# Minibinder substitutions against a DUF424 domain-containing protein

The target was a DUF424 domain-containing protein from Candidatus Marsarchaeota.

Target sequence: MNNNLSAQVYMKTHNINGKFIITLCDKELFENMNMRNKLKLNTNYFGGEIVDVDFALDNIKIGDFVTLVGPTVVKQALRRGLIKKRAIIHIAKNIEYAEVYNL

Starting minibinder sequence: MSKKKSLKDLEYEFEGISIFALIHEAPNLARITFVVRTEKSVEEARKRVEEILEELQKKYSNKLLLVEIWILDKDGNLYFEFYPLPPLN

Predicted complex (target, then binder):
Amino acid sequence: MNNNLSAQVYMKTHNINGKFIITLCDKELFENMNMRNKLKLNTNYFGGEIVDVDFALDNIKIGDFVTLVGPTVVKQALRRGLIKKRAIIHIAKNIEYAEVYNL
Amino acid sequence: MSKKKSLKDLEYEFEGISIFALIHEAPNLARITFVVRTEKSVEEARKRVEEILEELQKKYSNKLLLVEIWILDKDGNLYFEFYPLPPLN
Repeated sequence: MNNNLSAQVYMKTHNINGKFIITLCDKELFENMNMRNKLKLNTNYFGGEIVDVDFALDNIKIGDFVTLVGPTVVKQALRRGLIKKRAIIHIAKNIEYAEVYNL
Repeated sequence: MSKKKSLKDLEYEFEGISIFALIHEAPNLARITFVVRTEKSVEEARKRVEEILEELQKKYSNKLLLVEIWILDKDGNLYFEFYPLPPLN
């Protein structure tokens, strides 16, 4: 019972020329990507506040562009009908990517 | 102010380099995401992305471009960068 915790994501909101860009990245994936030495991960684009995935997905409607990275956030967005299965891009093993549109 | 976003994808093939581009267009701004798989060096793959981006900058000359580049090399290493490109004059 005590292990029924909601998955978490890093959520960051950007305002560029009056457009809101929201990035969501699975917490575990984001932290693992920051450990790589070959190219710097741009933490200014991803990152931000750690929130539950459900809270994040409840609060993306203001985003003009919404980026989802990771199997957990992508799966939850799919369950909510925010994205279609065919629109999911598999960047690498366990790194799924999707953009939310028609919000 | 809410306008429908436009989403499209393009594919480019070079010797040993596969590039997928997802373009998410909005007024005054476009989001371009490159997903690249390469058997060549990361530097060579990135050069091909830059060539494509020059063409897209001309197509979207009045827009701020938000560019994401994901490169997966033959050894499974993943590289990522993001940067804005201002509109062309």

All structures and binding outcomes here were predicted by computation, and none was measured.

## Strands 3 and 5 of the binder

Step 1 tested R31M, which was predicted to be beneficial for binding to the target. On binder strand 3, Arg31 had hydrogen-bonded to the target's Tyr45, Thr67 and Tyr97, formed a salt bridge with Glu99 and rested against Phe65. Met31 gave up the polar interactions and lay against Phe65 and Glu99, while the binder's Glu68 picked up a hydrogen bond to target Thr67. One plausible reading is that a neutral, flexible side chain suited this partly aromatic site better than a charged one, whose bonds must repay the cost of shedding water. R31M entered the parent sequence, the best design so far and the basis for the next substitution.

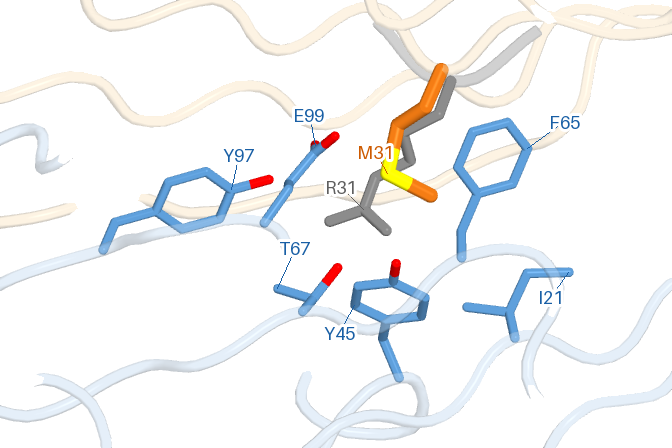
The R31M site, with the old side chain in gray, the new one in orange, and target residues Ile21, Tyr45, Phe65, Thr67, Tyr97 and Glu99 in blue. Only one of the repeated predictions is pictured each time, with dashes for its possible hydrogen bonds; the text counts only contacts that most of the models share.

Step 2 was L29Y: no change in predicted binding. Leu29, on the same binder strand, had touched the target's Lys19 and Phe65. Tyr29 stayed against Lys19 but exchanged the Phe65 contact for a hydrogen bond to the backbone of target Asp64. The binder's Leu66 also lost touch with Phe65, and its Met31 with target Glu99. The new bond may simply have offset the lost packing, and the substitution was not kept.

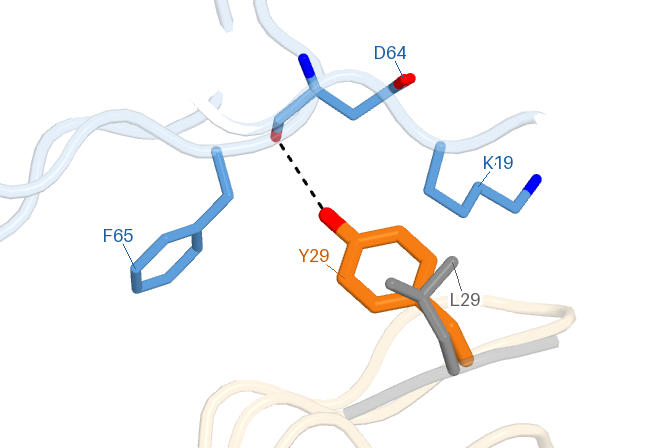
L29Y beside the target's Lys19, Asp64 and Phe65.

In step 3, L78E was expected to weaken binding. Leu78, on binder strand 5, had made a hydrophobic contact with the target's Ile91, whereas Glu78 lay against Ile95. Nearby, binder Leu72 shifted from target Ala92 to Ile91, and binder Trp70 reached Ile95. A carboxylate next to nonpolar side chains, with no charged partner in this model, was probably costly. The parent sequence retained Leu78.

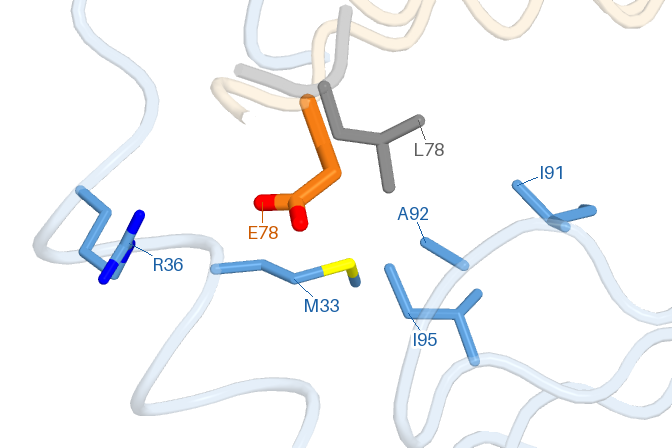
L78E among the target's Met33, Arg36, Ile91, Ala92 and Ile95.

Relative to the parent sequence, L29V in step 4 strengthened the modelled association with the target. Val29 touched the same target residues as leucine had, Lys19 and Phe65. Elsewhere, binder Phe82 gained a contact with target Ile21, while binder His24 and Met31 lost theirs with target Glu99, including a hydrogen bond from the histidine. These changes did not clearly explain the gain, although valine is compact and its branched shape favors β-strands, which may have helped. L29V was carried forward.

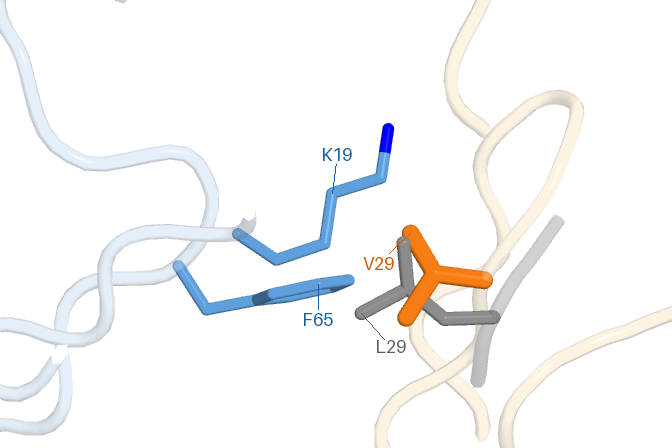
L29V with the target's Lys19 and Phe65.

## Strands 2 to 4 of the binder

Step 5 paired L22R with H24F, and the variant's computed affinity was higher than that of the parent sequence. Both positions lay on binder strand 2. Leu22 had touched only the target's Ile89; Arg22 preserved that contact, extended to Ala87 and hydrogen-bonded to its backbone. Phe24 kept the contacts of His24 with target Phe65 and Tyr101 and added Leu103. Farther off, binder Leu78 gained a backbone hydrogen bond with target Lys38, and binder Lys5 lost its bond to the backbone of target Asp64. Either the longer polar reach or the more hydrophobic ring could have helped, and this step did not separate them. Both substitutions joined the parent sequence.

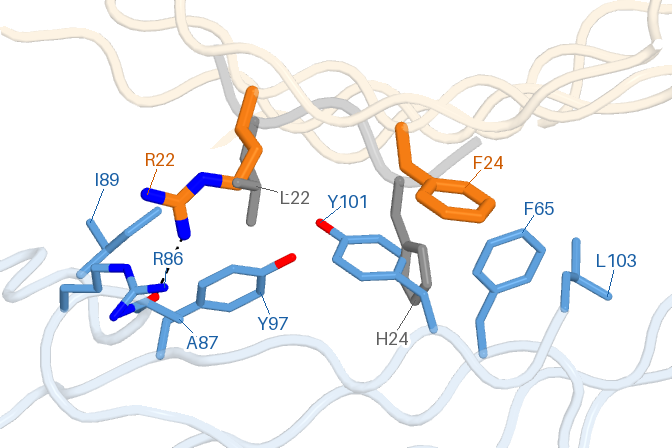
L22R and H24F with the target's Phe65, Arg86, Ala87, Ile89, Tyr97, Tyr101 and Leu103.

For predicted binding, E68M in step 6 was neutral. On binder strand 4, Glu68 had hydrogen-bonded to the target's Tyr45, Thr67 and Tyr97, but it also sat near the negative charge of target Glu99. Met68 still lay against the tyrosines, without the hydrogen bonds or the charge. Relief from repulsion may have balanced the lost bonds. Glu68 stayed in place.

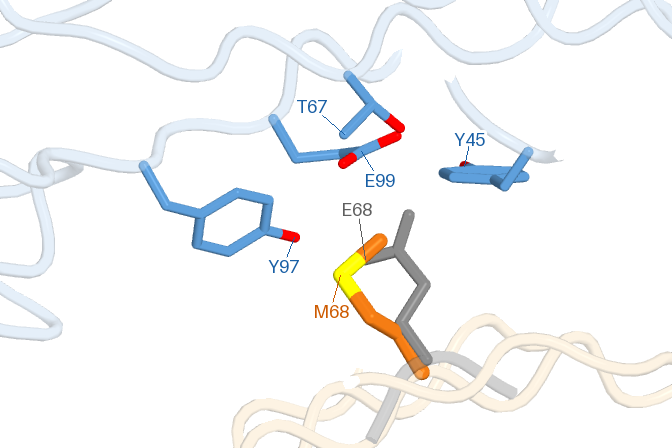
E68M facing the target's Tyr45, Thr67, Tyr97 and Glu99.

Step 7 was R22I: a worse binder in the prediction. Ile22 maintained contact with the target's Ile89, but it neither reached Ala87 nor had a side chain able to bond to that backbone. Packing was also lost between binder Leu7 and target Tyr101, binder Phe20 and target Ile89, and binder Phe24 and target Phe65. Because only position 22 was substituted, the result suggested that arginine mattered in its own right, perhaps by tethering strand 2 to the target helix that held Ala87. Arg22 was retained.

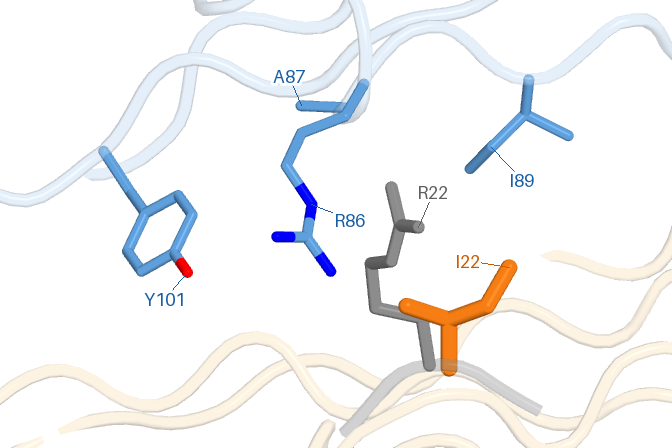
R22I near the target's Arg86, Ala87, Ile89 and Tyr101.

In step 8, M31L and L72F together were expected to weaken binding. Leu31 met the target's Phe65 and Glu99 as methionine had, and Phe72, on binder strand 4, met target Ala92 as leucine had. Binder Thr33 gained a hydrogen bond to target Glu99, while packing was lost between binder Glu68 and target Tyr97 and between binder Leu78 and target Ile95. The contacts offered no clear cause, and neither substitution could be blamed alone. The pair was dropped.

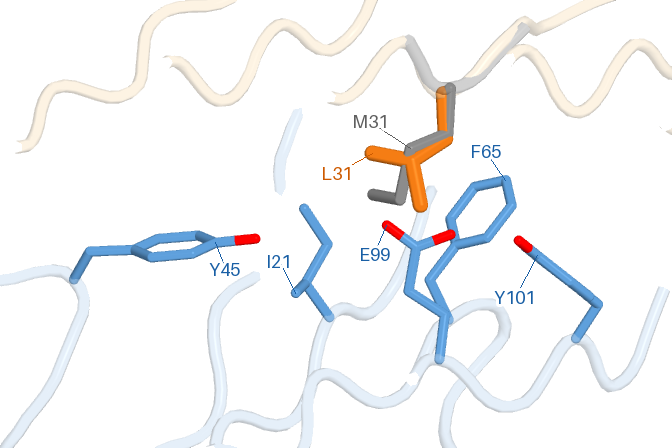
M31L with the target's Ile21, Tyr45, Phe65, Glu99 and Tyr101.

## Strand 5 and the N-terminal loop

N77D, in step 9, did not alter the predicted association relative to the parent sequence. Asn77, on binder strand 5, had only grazed Asn37 and Lys38 in a target loop. Asp77 made marginal contact with Lys38 and formed no salt bridge, and binder Leu78 lost its backbone bond to that lysine. The side chain was probably too loosely engaged for an opposite charge to pay off, and the substitution was not adopted.

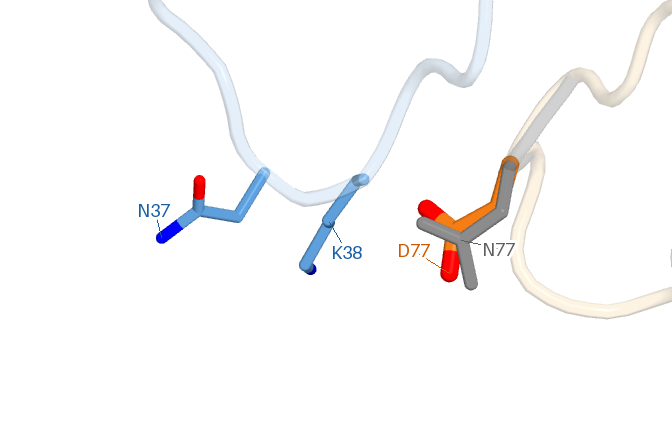
N77D beside the target's Asn37 and Lys38.

In step 10, the K5M variant's modelled affinity seemed about the same as that of the parent sequence. Lys5, in the binder's N-terminal loop, had leaned on the target's Leu103 and hydrogen-bonded to its backbone. Met5 kept the packing without the bond, which suggested that the bond contributed little, as is common where water can compete. The parent sequence kept Lys5.

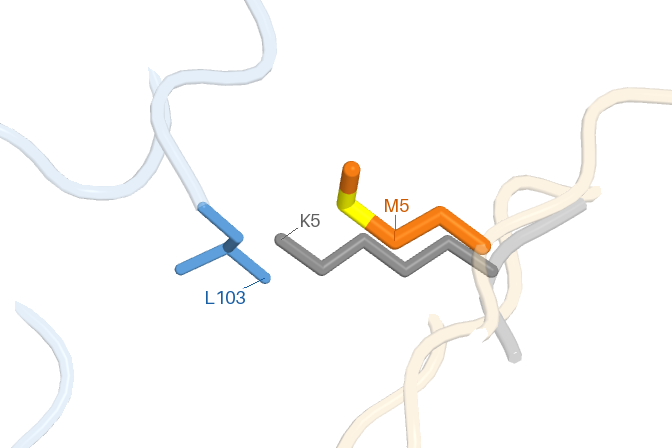
K5M next to the target's Leu103.

Step 11 tested K5L, which was computed to be neutral for binding. Leu5 lacked the lysine's hydrogen bond and only brushed the target's Leu103. Together with the methionine variant, this implied that neither the bond nor close packing at this loop position was important. The parent sequence was unchanged.

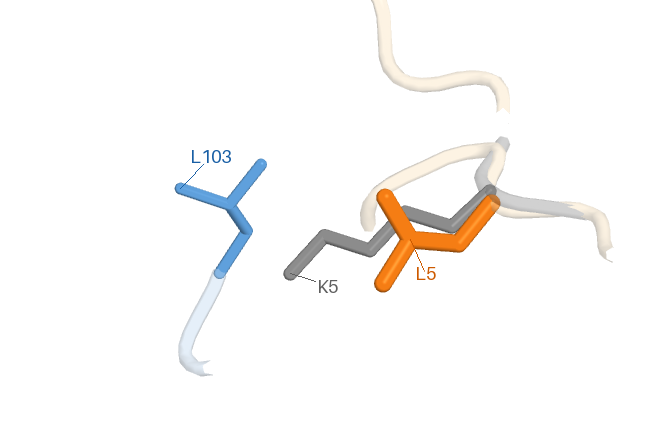
K5L next to the target's Leu103.

## Across the sheet, from strand 2 to strand 5

Step 12 combined M31F and L78D: no change in predicted binding. The larger Phe31 kept the methionine's contacts with the target's Phe65 and Glu99 and added Ile21 and Tyr101. In the parent sequence, Leu78 had formed backbone-to-backbone hydrogen bonds with target Lys38 and Lys40 and nestled against Leu39, Ile91 and Ile95. Asp78 retained only the Ile95 contact, but made a salt bridge with target Arg36. Gains at one site may have masked losses at the other, or each substitution may have been neutral alone. Neither was carried forward.

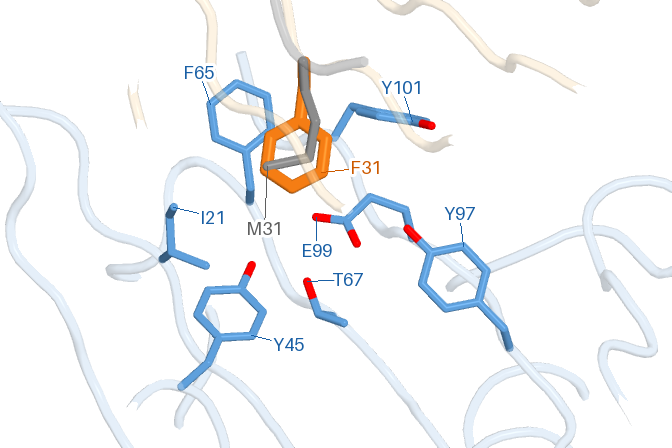
M31F among the target's Ile21, Tyr45, Phe65, Thr67, Tyr97, Glu99 and Tyr101.

In step 13, F82W was expected to leave binding as it was. Phe82, on binder strand 5, had lain against the target's Ile16, Ile21 and Tyr45. Trp82 touched Ile16 and Tyr45 but no longer Ile21. The site apparently accepted either aromatic side chain without rewarding the extra bulk, and Phe82 remained.

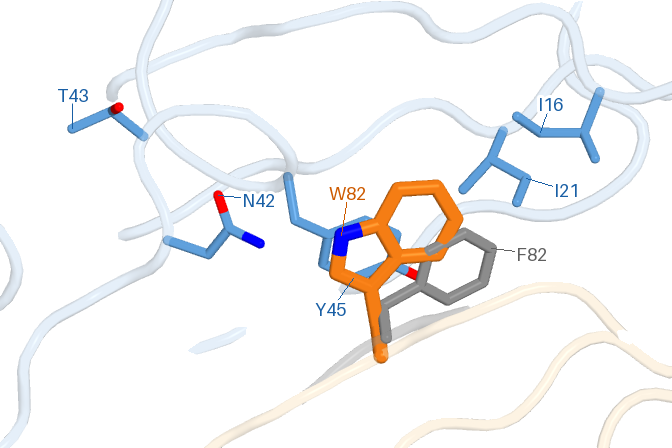
F82W with the target's Ile16, Ile21, Asn42, Thr43 and Tyr45.

Relative to the parent sequence, A26D in step 14 did not alter the computed association. Alanine and aspartate alike made only glancing contact with the target's Leu103 from binder strand 2. Binder Met31 meanwhile traded its contact with target Glu99 for one with Tyr101. Position 26 probably lay far enough toward the rim for a charge to remain in water. The substitution was set aside.

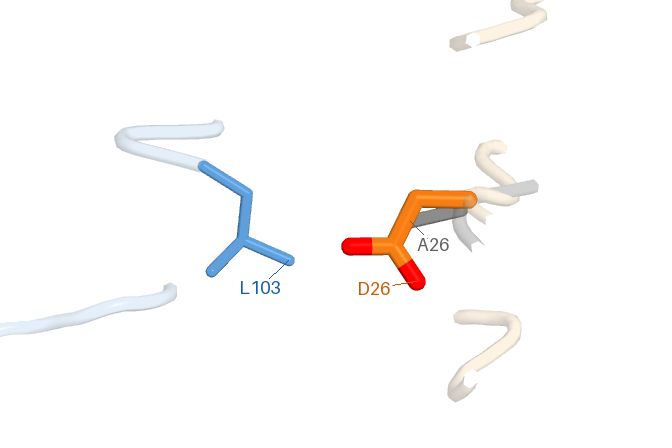
A26D near the target's Leu103.

Step 15 combined R22L and V29L, and the variant's predicted affinity was far lower than that of the parent sequence. Leu22 lost the arginine's packing and backbone hydrogen bond at target Ala87 and only skimmed Ile89, Glu99 and Tyr101. Leu29 touched target Lys19 and Phe65 as valine had. Across the interface, binder Leu78 lost its backbone bond with target Lys40 and its contact with Ile95. Earlier single substitutions had favored arginine over isoleucine at position 22 and valine over leucine at position 29, so both changes plausibly contributed, in unknown shares. Arg22 and Val29 were retained.

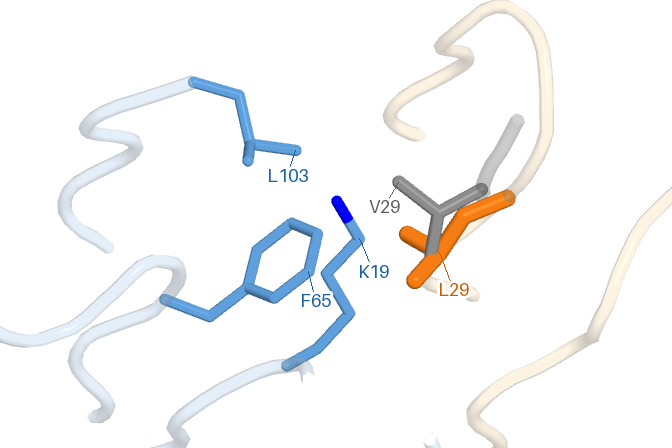
V29L with the target's Lys19, Phe65 and Leu103.

For modelled binding, F24Y in step 16 was neutral. Tyr24 preserved the ring's contacts with the target's Phe65 and Tyr101, and replaced packing against Leu103 with a hydrogen bond to its backbone. Binder Leu78 lost its backbone bonds with target Lys38 and Lys40. The shared aromatic contacts may have been what counted at position 24, with the hydroxyl bringing no net benefit. Phe24 stayed.

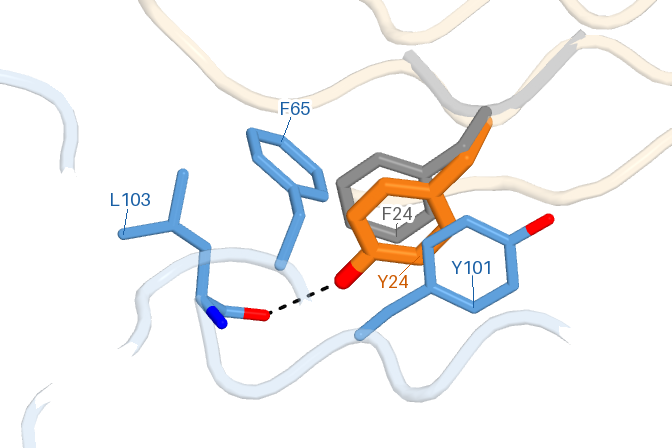
F24Y beside the target's Phe65, Tyr101 and Leu103.

Step 17 applied L78E to the current parent sequence: no change in predicted binding. Glu78 lost the leucine's backbone bonds with the target's Lys38 and Lys40 and its contacts with Leu39 and Ile91. It lay against target Ala92 and Ile95 and formed a salt bridge with Lys38. That charged partner, missing in step 3, may explain why the same substitution was tolerated here, and it echoed the pairing of Asp78 with target Arg36 in step 12. Leu78 was kept.

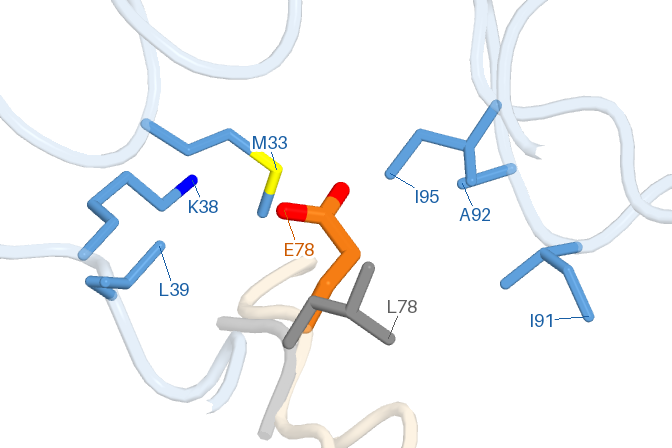
L78E among the target's Met33, Lys38, Leu39, Ile91, Ala92 and Ile95.

## The whole interface

The best design in the series carried L22R, H24F, L29V and R31M. It was predicted to bind far better than the starting design, and its interface was modelled with confidence.

Final minibinder sequence: MSKKKSLKDLEYEFEGISIFARIFEAPNVAMITFVVRTEKSVEEARKRVEEILEELQKKYSNKLLLVEIWILDKDGNLYFEFYPLPPLN

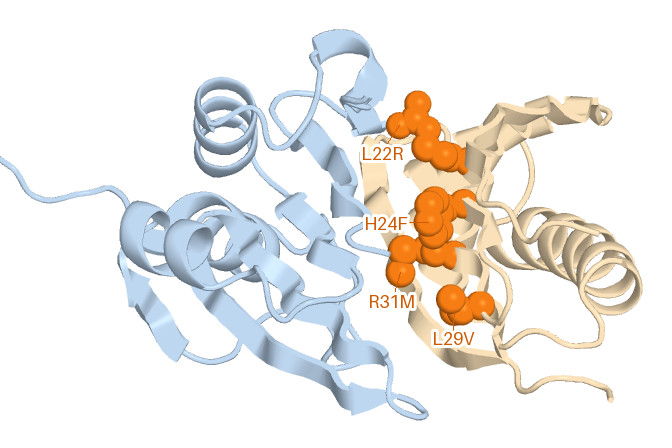
The whole final complex, with the target in pale blue, the binder in pale orange and the side chains that differ from the start as orange spheres.

The predictions favored a largely hydrophobic sheet face with polar anchors to the target's backbone. In the final model, the binder's Leu66, Trp70, Phe80 and Phe82 covered a target surface that included Ile16, Ile21, Tyr45, Phe46 and Val69. Binder Phe20 and Val35 met target Ile89, and binder Arg37 bonded to the backbone of target His90 and Ile91. Of these binder positions only 82 was varied, so the roles of the others rested on the structure alone.

The clearest predicted preferences were for a long hydrogen-bond donor, arginine, at binder position 22 to reach target Ala87, a compact valine at 29 beside target Lys19 and Phe65, and an uncharged methionine at 31 against target Phe65 and Glu99. Phenylalanine and tyrosine served about equally at position 24, facing target Phe65 and Tyr101. Leucine suited position 78, where acidic residues were tolerated only in models that gave them a salt bridge. The substitutions tried at 5, 26, 68, 77 and 82 made little difference. The predictions argued against arginine at 31, a shorter aliphatic residue at 22, leucine or tyrosine in place of valine at 29, an unpaired negative charge at 78, and the combination of Leu31 with Phe72.